Student: The target is a DUF2922 domain-containing protein from Dictyoglomus, and the binder is a nanobody.

Target sequence: MATYSSRRYIRMIFKDSGGSNFTIRVPEPKDNITEQEILNAMDIIISQNIFQGRSGDLVEKVDARVIETNISDYYD

Starting binder sequence: QLQLVESGGGLVQAGGSLRLSCTASGSDGLEGWFRQGPGKEREFVAVILNLVDFTYYVDSVKGRFTISRDNAKNTLYLQMNSLKSEDTAVYYCAAVDVETREWGYWGKGTRVTVSS

Co-folded model of the target and the binder:
């Protein structure tokens, strides 16, 4: 039985008012996280004036993904 | 009626640590800490978005402060390490109302004084 490990993280990309991307990475997301939950989180984030991109406040949602990296380890 | 109650403030020497606590409602919105220093505007310190386990900090506290939440106790924490005199402020626990998406719930604050 092969042993492997995986890392999952959420990647949320926003655009700020000056046109630059602002990226949030969230490691080890909850099991069963859904796309809608991620989009809702992005809506909450973009609505708040406390997040600041390189060129201004966040104004647009660009992308949301769960990224999974799998590492297979064939050592026993 | 929801109330946020902070505790854990006090006097501490520079380089020391304090842990603030706040009894907070379980919500899908942002919960966090703000502070207001003498003669300054209230500023954001740290937030947690429980829905996706996201945390975010103002640059001046990164690496020194850690926000966390104990969901079983509905308690929000701020662990403050390597404290500096500039961290002296009244610290407020706050929560966003998920329907209005405004910071609608605020505690009365707990004072933190960092002596040199």
């Amino acid at each position: 039985m092969a042993t492997y490990s995986s890392r999952r993280y959420i990647r949320m990309i926003f655009k700020d008012s000056g046109g630059s991307n602002f990226t949030i990475r969230v490691p080890e997301p909850k099991d069963n996280i859904t796309e809608q939950e991620i989009l809702n989180a992005m809506d909450i984030i973009i609505s708040q004036n406390i997040f600041q991109g390189r060129s201004g406040d966040l104004v647009e949602k660009v992308d949301a993904r769960v990224i999974e990296t799998n590492i297979s380890d064939y050592y026993d | 009626q929801l109330q946020l109650v902070e505790s854990g403030g006090g006097l501490v020497q520079a380089g020391g640590s304090l842990r603030l606590s706040c009894t907070a409602s379980g919500s899908d919105g942002l919960e966090g800490w703000f502070r207001q220093g003498p003669g300054k505007e209230r500023e954001f310190v740290a937030v947690i978005l429980n829905l996706v386990d996201f945390t975010y900090y103002v640059d001046s506290v990164k690496g020194r402060f850690t926000i966390s939440r104990d969901n079983a106790k509905n308690t929000l924490y701020l662990q403050m390490n390597s404290l500096k005199s500039e961290d002296t402020a009244v610290y407020y626990c706050a929560a966003v109302d998920v329907e209005t998406r405004e910071w609608g719930y605020w505690g009365k604050g707990t004072r933190v004084t960092v002596s040199s």

Where do they meet?

Tutor: At a largely hydrophobic site that includes the target's helical Ala41, Ile44 and Ile45, strand residues Ile10, Ile24 and Val26, and loop residues Gln48, Ile50 and Phe51. Numbering is sequential along each chain, with no antibody scheme. All structures and outcomes here are computed predictions, not measurements.

Student: The first trial changes the binder by Gly29Glu/Asn50Ile/Asp53Leu/Trp103Met. Trp103 hydrogen-bonds to target Gln48, Gly29 and Asp53 graze target Ile44 and Val26 respectively, and Asn50 has no steady contact. What does this do to the predicted strength of the complex?

Tutor: It weakens it, so the starting design remains the current lead. The variant cannot be placed reliably. Methionine lacks tryptophan's hydrogen-bonding ring NH, which may contribute.

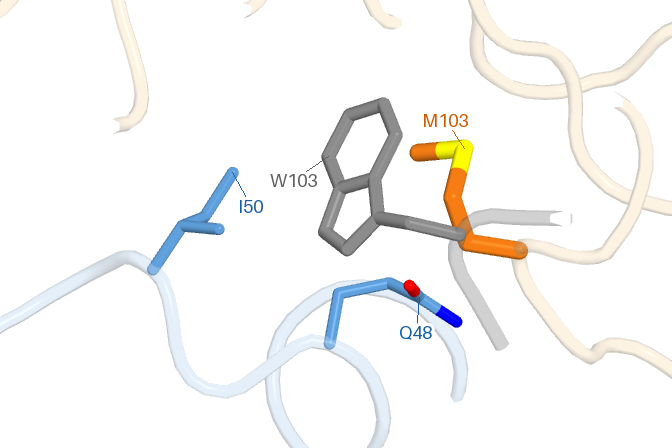
Trp103Met near target Gln48 and Ile50, with the old side chain gray, the new one orange and target residues blue. These views use one predicted model apiece and draw its polar contacts as dashes; the text goes by what most predictions agree on, which may be fewer bonds.

Student: Val96 brushes target Gln48, while Arg101 rests on target Ser47 and makes a backbone hydrogen bond to Gln48. Does Val96Met/Arg101Leu improve predicted binding?

Tutor: Yes, and it becomes the current lead. Met96 packs against target Ile44 and Gln48, and Leu101 keeps arginine's contacts. Methionine's longer reach plausibly helps, though neither substitution is tested alone.

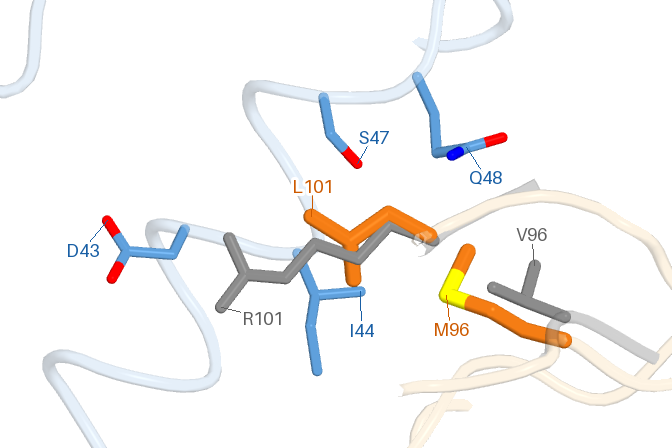
Val96Met/Arg101Leu beside target Ile44, Ser47 and Gln48.

Student: Leu51 meets target Glu37 and Ala41, Val52 meets target Ile10 and Ala41, and Tyr56 lies on target Phe51. Predict the direction in which Leu51Trp/Val52Leu/Tyr56Phe shifts affinity.

Tutor: Downward; affinity likely drops sharply. No dependable pose emerges, so crowding of the target helix by the larger side chains is only a guess.

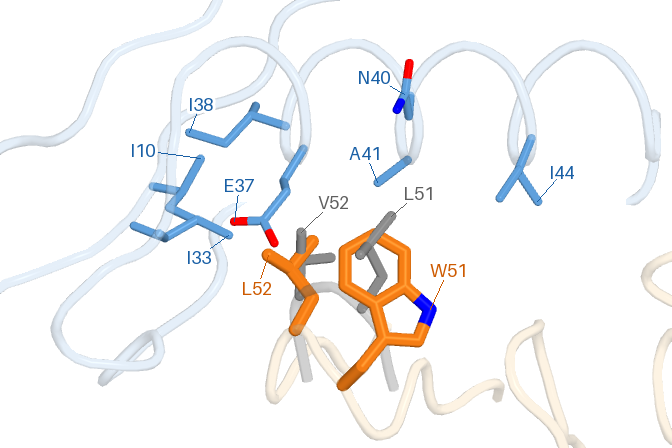
Leu51Trp/Val52Leu near target Ile10, Glu37 and Ala41.

Student: Leu51 sits against target Glu37 and Ala41, and Leu101 against target Ser47. Is Leu51Ile/Leu101His predicted to improve on the current lead?

Tutor: No, it is roughly equal and is not kept. Ile51 loses target Ala41. His101 retains the backbone bond to target Gln48, adds packing against Asp43 and Ile44, and hydrogen-bonds to Ser47. The gains and the loss may cancel.

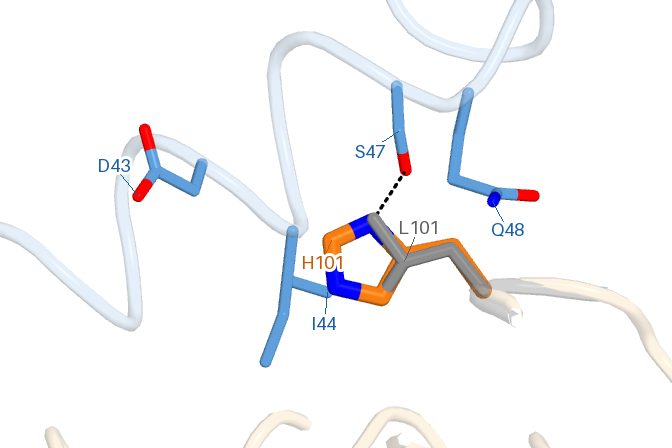
Leu101His beside target Asp43, Ile44, Ser47 and Gln48.

Student: Evaluate the effect of Leu51Met/Trp103Asn on affinity, given Leu51's contacts with the target helix and Trp103's bond to target Gln48.

Tutor: Predicted affinity decreases greatly, and the binder's placement is uncertain. Asparagine can donate a hydrogen bond but may be too short here; flexible Met51 could also be responsible.

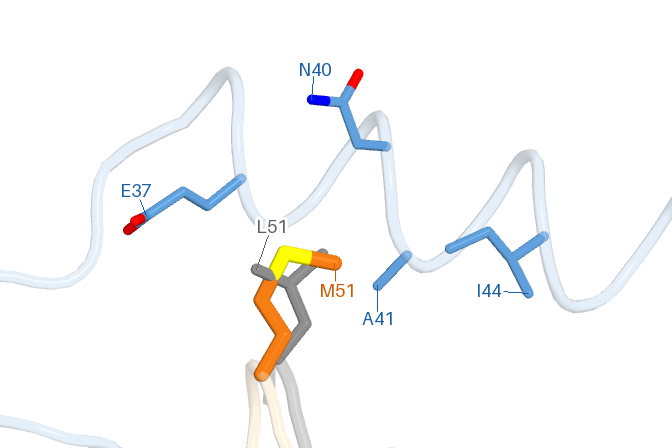
Leu51Met near target Glu37 and Ala41.

Student: Next comes Leu49Met/Leu51Val/Leu101Tyr/Trp103Leu. Leu49 covers target Ala41, Ile44 and Ile45, and the other three contact target Glu37, Ala41, Ser47 and Gln48. What happens to the strength of the complex?

Tutor: It is predicted to weaken severely, with no trustworthy pose to inspect. Reshaping four contact residues may disturb the fit, and leucine cannot supply Trp103's hydrogen bond.

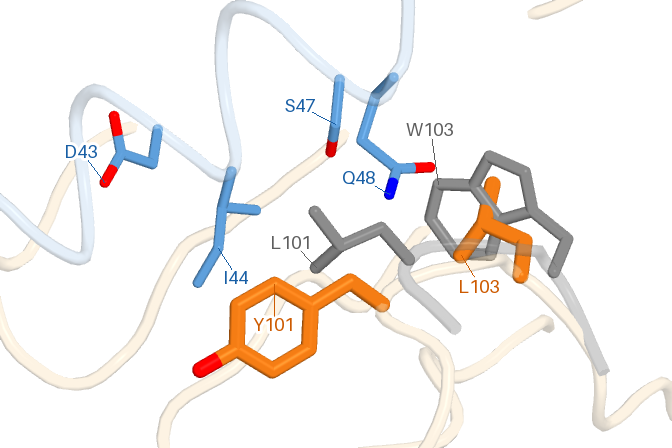
Leu101Tyr/Trp103Leu near target Ser47 and Gln48.

Student: Leu30 nestles against target Ile44, Gln48 and Phe51. Leu51 and Val52 share target Ala41, and Leu101 touches target Ser47. Does Leu30Phe/Leu51His/Val52His/Leu101Ser improve binding?

Tutor: No, predicted binding is worse, and the arrangement is unresolved. Polar histidines may suit this hydrophobic patch poorly, or phenylalanine may be too bulky.

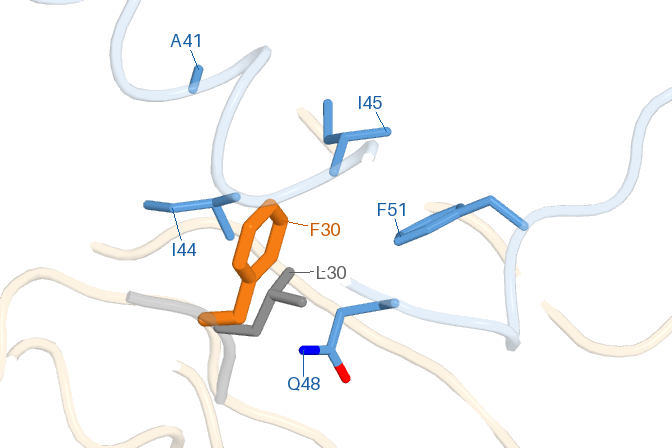
Leu30Phe, overlaid on the earlier design's pose, near target Ile44, Gln48 and Phe51.

Student: Leu49 lies along the target helix, Val52 reaches target Ile10 and Ala41, and Asp53 skims target Val26. Which way does Leu49Val/Val52Trp/Asp53Tyr shift affinity?

Tutor: Downward; affinity likely falls steeply. The new contacts cannot be assigned reliably, but tryptophan may overfill the space that valine occupies.

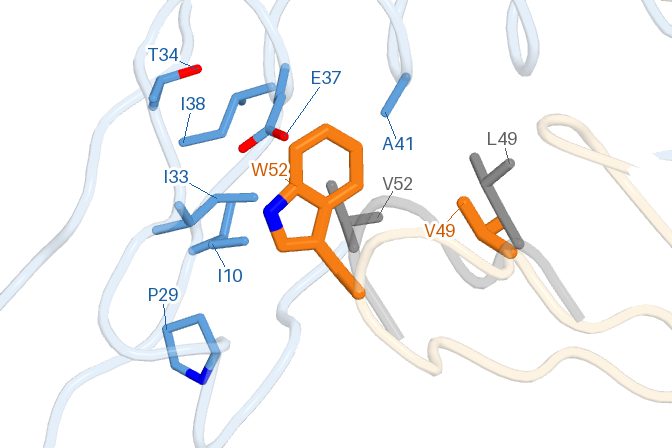
Leu49Val/Val52Trp, overlaid on the earlier design's pose, near target Ile10, Ile33 and Ala41.

Student: Asp28 only grazes target Ile44, whereas Phe54 presses against target Ile24, Ile45 and Phe51. Is Asp28Ser/Phe54Leu predicted to be an improvement?

Tutor: No, a step backward, without a convincing pose. Leucine may fill the space between the target's strand, helix and loop less well than a ring does.

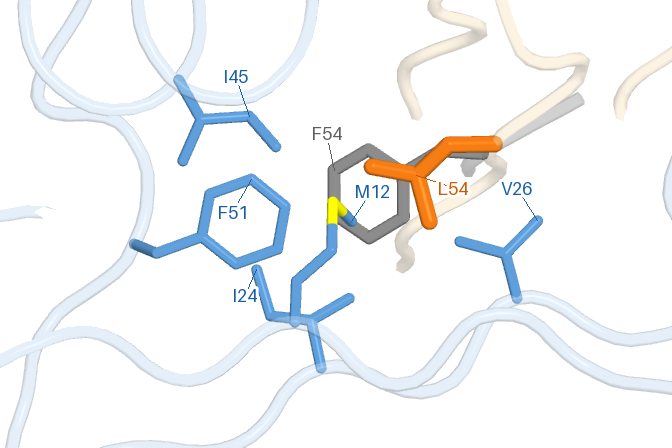
Phe54Leu among target Ile24, Ile45 and Phe51.

Student: Evaluate Val52Ile/Asp53Gln, where Val52 contacts target Ile10 and Ala41, and Asp53 just reaches target Val26.

Tutor: Predicted affinity increases, making this the current lead. Ile52 keeps valine's contacts and adds target Met12 and Ile33. Gln53 lightly touches target Val26 and Glu28 through Lys30, while binder Leu49 loses target Ile45. Isoleucine's extra carbon may fill spare hydrophobic space, though removing aspartate's charge could also help.

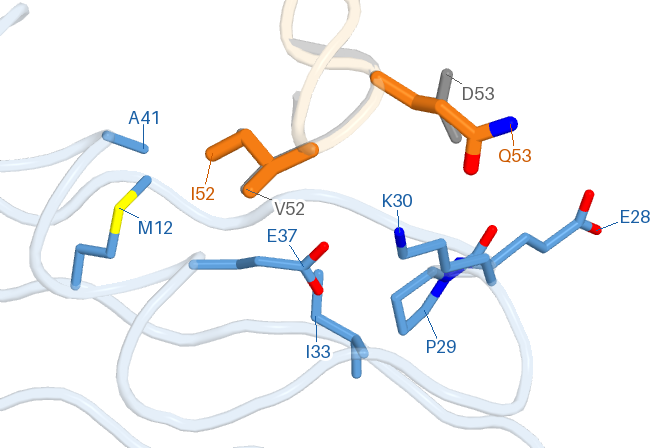
Val52Ile/Asp53Gln near target Met12, Glu28, Lys30 and Ile33.

Student: Glu31 has no stable target contact, and Leu51 now leans only on target Glu37. What does Glu31Leu/Leu51Ile do to the strength of the complex?

Tutor: It weakens the modelled complex. Leu31 finds no partner, Ile51 still meets target Glu37, and binder Met96 loses target Gln48. Contacts at the substituted positions do not explain the decline.

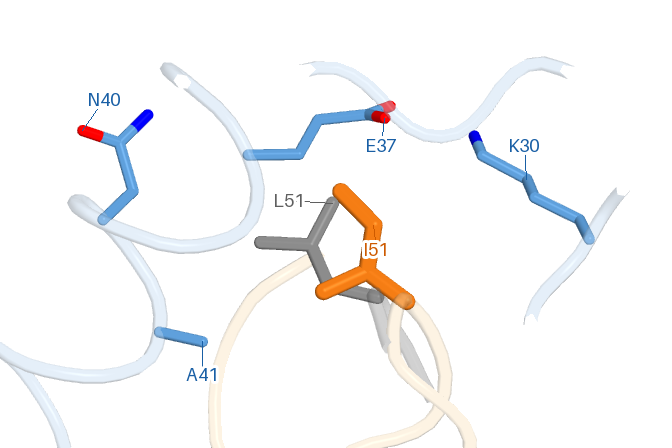
Leu51Ile near target Lys30 and Glu37.

Student: Gly29 skims target Ile44, Leu49 meets target Ala41 and Ile44, Asn50 has no steady partner, and Leu51 meets target Glu37. Does Gly29Asn/Leu49Val/Asn50Val/Leu51Ile improve binding?

Tutor: Yes, predicted binding improves, and all four enter the current lead. Asn29 settles on target Ile44, Val49 trades target Ile44 for Ile45, and Ile51 adds target Lys30. Binder Tyr56 gains a hydrogen bond to the backbone of target Gln52, while Leu30 loses target Phe51. This suggests a small reseating of the binder that cannot be credited to one substitution.

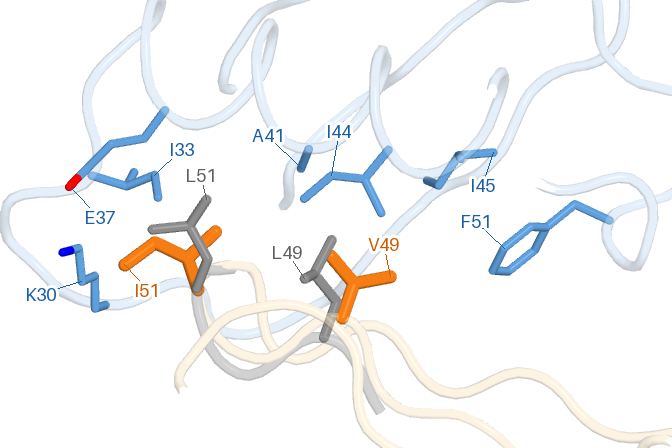
Leu49Val/Leu51Ile near target Lys30, Glu37, Ala41 and Ile45.

Student: Asp28 now lacks a steady contact, Gln53 brushes target Val26 and the following loop, and Phe54 contacts target Ile24, Val26, Ile45 and Phe51. Predict how Asp28Ser/Gln53Asp/Phe54Leu shifts affinity.

Tutor: Downward; affinity likely drops a long way. Ser28 stays unengaged, Asp53 grazes only target Val26, and Leu54 keeps the ring's partners. However, binder Phe44, Val47 and Val49 lose target Ile50, Phe51 and Ile45 respectively, suggesting that the surrounding packing loosens.

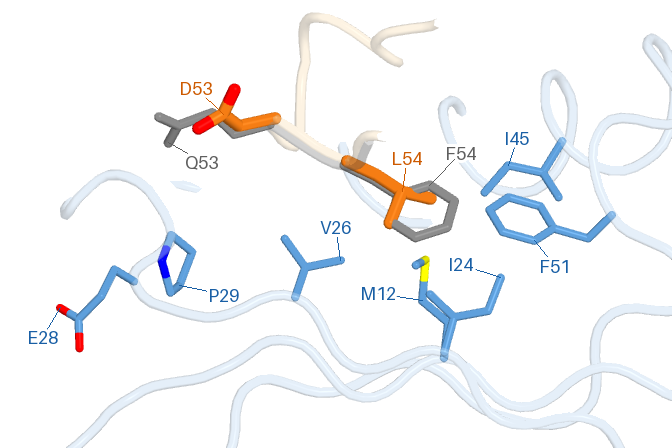
Gln53Asp/Phe54Leu near target Ile24, Val26, Ile45 and Phe51.

Student: Neither Asp28 nor Val50 steadily touches the target, and Phe54 occupies that same hydrophobic patch. Is Asp28Ser/Val50Ile/Phe54Leu predicted to improve on the current lead?

Tutor: No, a large step backward. Ser28 and Ile50 add no contacts, and Leu54 keeps its neighbours, but the same surrounding packing disappears. Suspicion falls on the shared substitutions, Asp28Ser and Phe54Leu.

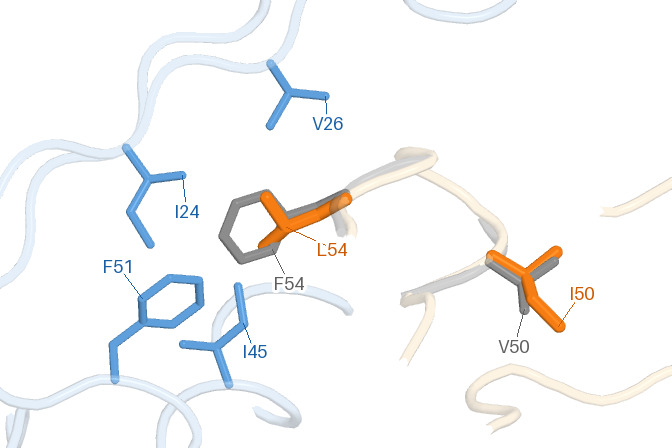
Val50Ile/Phe54Leu with target Ile24, Val26, Ile45 and Phe51.

Student: Evaluate the effect of Asp28Ser/Val98Asn/Gly104Ala on affinity. None of the old residues holds a target contact.

Tutor: Predicted affinity increases, and this becomes the current lead. The new residues make no steady contacts either, and binder Met96 loses target Gln48, so the interface leaves the gain unexplained. Since Ser28 is tolerated here, Phe54Leu looks the likelier cause of the earlier declines.

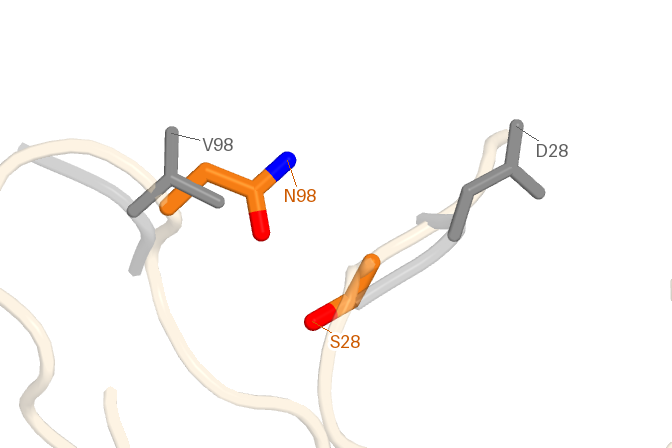
Asp28Ser/Val98Asn, with no target residue close enough to draw.

Student: Leu30 contacts target Ile44 and Gln48. Tyr56 rests on target Ile50 and Phe51 and bonds to the Gln52 backbone. What does Leu30Val/Tyr56Trp do to the strength of the complex?

Tutor: It greatly weakens the predicted complex. Val30 keeps only target Ile44. Trp56 meets target Phe22 and Phe51 and bonds to the Ile50 backbone instead. Binder Val47 and Met96 gain target Ile50 and Gln48 respectively, but Asn29 and Met96 lose target Ile44, and Val49 loses target Ile45. Together, the substitutions may tilt the binder away from the helix.

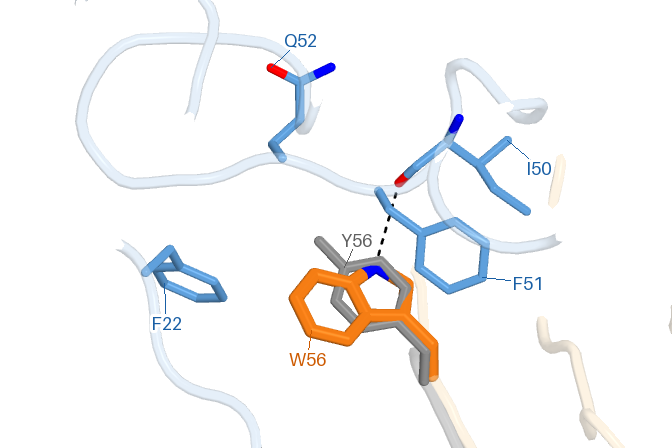
Tyr56Trp near target Phe22, Ile50, Phe51 and Gln52.

Student: Phe54 still sits among target Ile24, Val26, Ile45 and Phe51, while Trp103 bonds to target Gln48 and touches Ile50. Does Phe54Leu/Trp103Met improve binding?

Tutor: No, predicted binding is far worse. Met103 merely grazes target Gln48. Leu54 retains its partners, yet binder Phe44, Val47 and Val49 shed the same contacts as before. That recurrence suggests the phenyl ring supports its neighbours' packing, though the lost hydrogen bond may also matter.

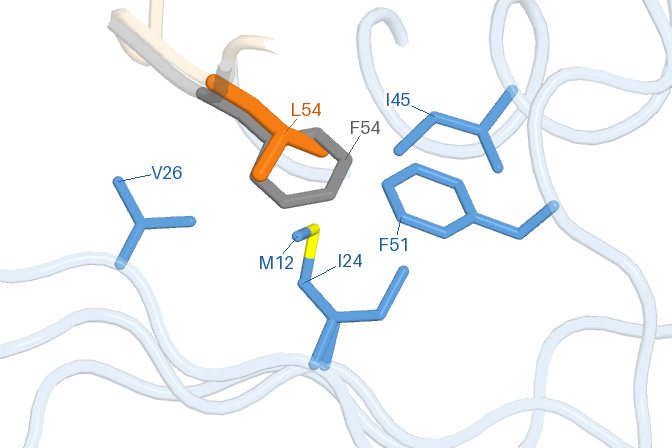
Phe54Leu among target Met12, Ile24, Val26, Ile45 and Phe51.

Student: With Leu30 on target Ile44 and Gln48, and Phe54 in its hydrophobic patch, which way does Leu30Ile/Phe54Ser shift affinity?

Tutor: Downward; affinity likely drops heavily, and no reliable pose remains. Small, polar serine probably leaves the patch unfilled, although Ile30 may contribute.

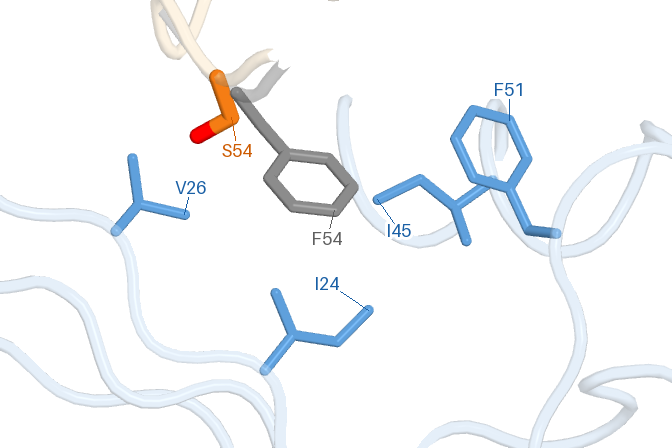
Phe54Ser, overlaid on the earlier design's pose, near target Ile24, Val26, Ile45 and Phe51.

Student: Which design is best overall?

Tutor: The one combining Val96Met/Arg101Leu, Val52Ile/Asp53Gln, Gly29Asn/Leu49Val/Asn50Val/Leu51Ile and Asp28Ser/Val98Asn/Gly104Ala. It is predicted to bind far better than the starting design, with a confidently modelled interface.

Final sequence: QLQLVESGGGLVQAGGSLRLSCTASGSSNLEGWFRQGPGKEREFVAVIVVIIQFTYYVDSVKGRFTISRDNAKNTLYLQMNSLKSEDTAVYYCAAMDNETLEWAYWGKGTRVTVSS

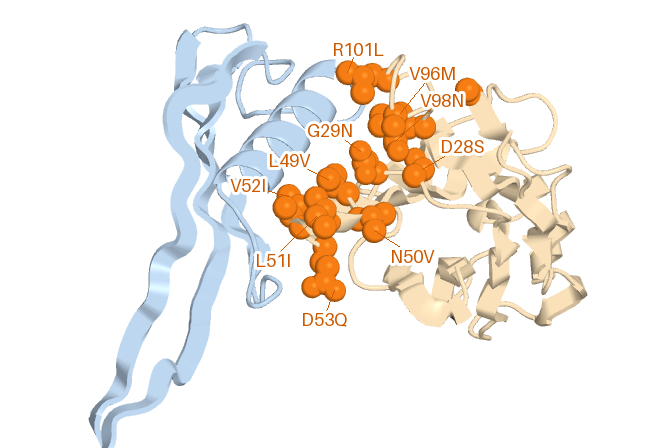
The final complex, with the target pale blue, the binder pale orange and side chains that differ from the start as orange spheres.

Student: What does this target want from a binder?

Tutor: The predictions favor closely fitted hydrophobic side chains. At the centre is binder Phe54, against target Ile24, Val26, Ile45 and Phe51. Beside it, compact branched Val49, Ile51 and Ile52 follow the target helix, with Ile52 also reaching target Ile10 and Met12. Binder Asn29, Leu30 and Met96 surround target Ile44.

Along the target loop, they favor packing combined with hydrogen bonds. Binder Phe44 and Val47 cover target Ile50 and Phe51, Tyr56 bonds to the backbone of target Gln52, and Trp103 bonds to target Gln48. Binder position 101 seems more permissive, since arginine, leucine and histidine all keep its backbone bond.

The predictions argue against shrinking Phe54, replacing Trp103, altering Leu30 or Tyr56, or putting aromatic rings at binder positions 51 and 52. Each of those changes comes with other substitutions, so the cautions are inferences, with the most consistent evidence for keeping Phe54.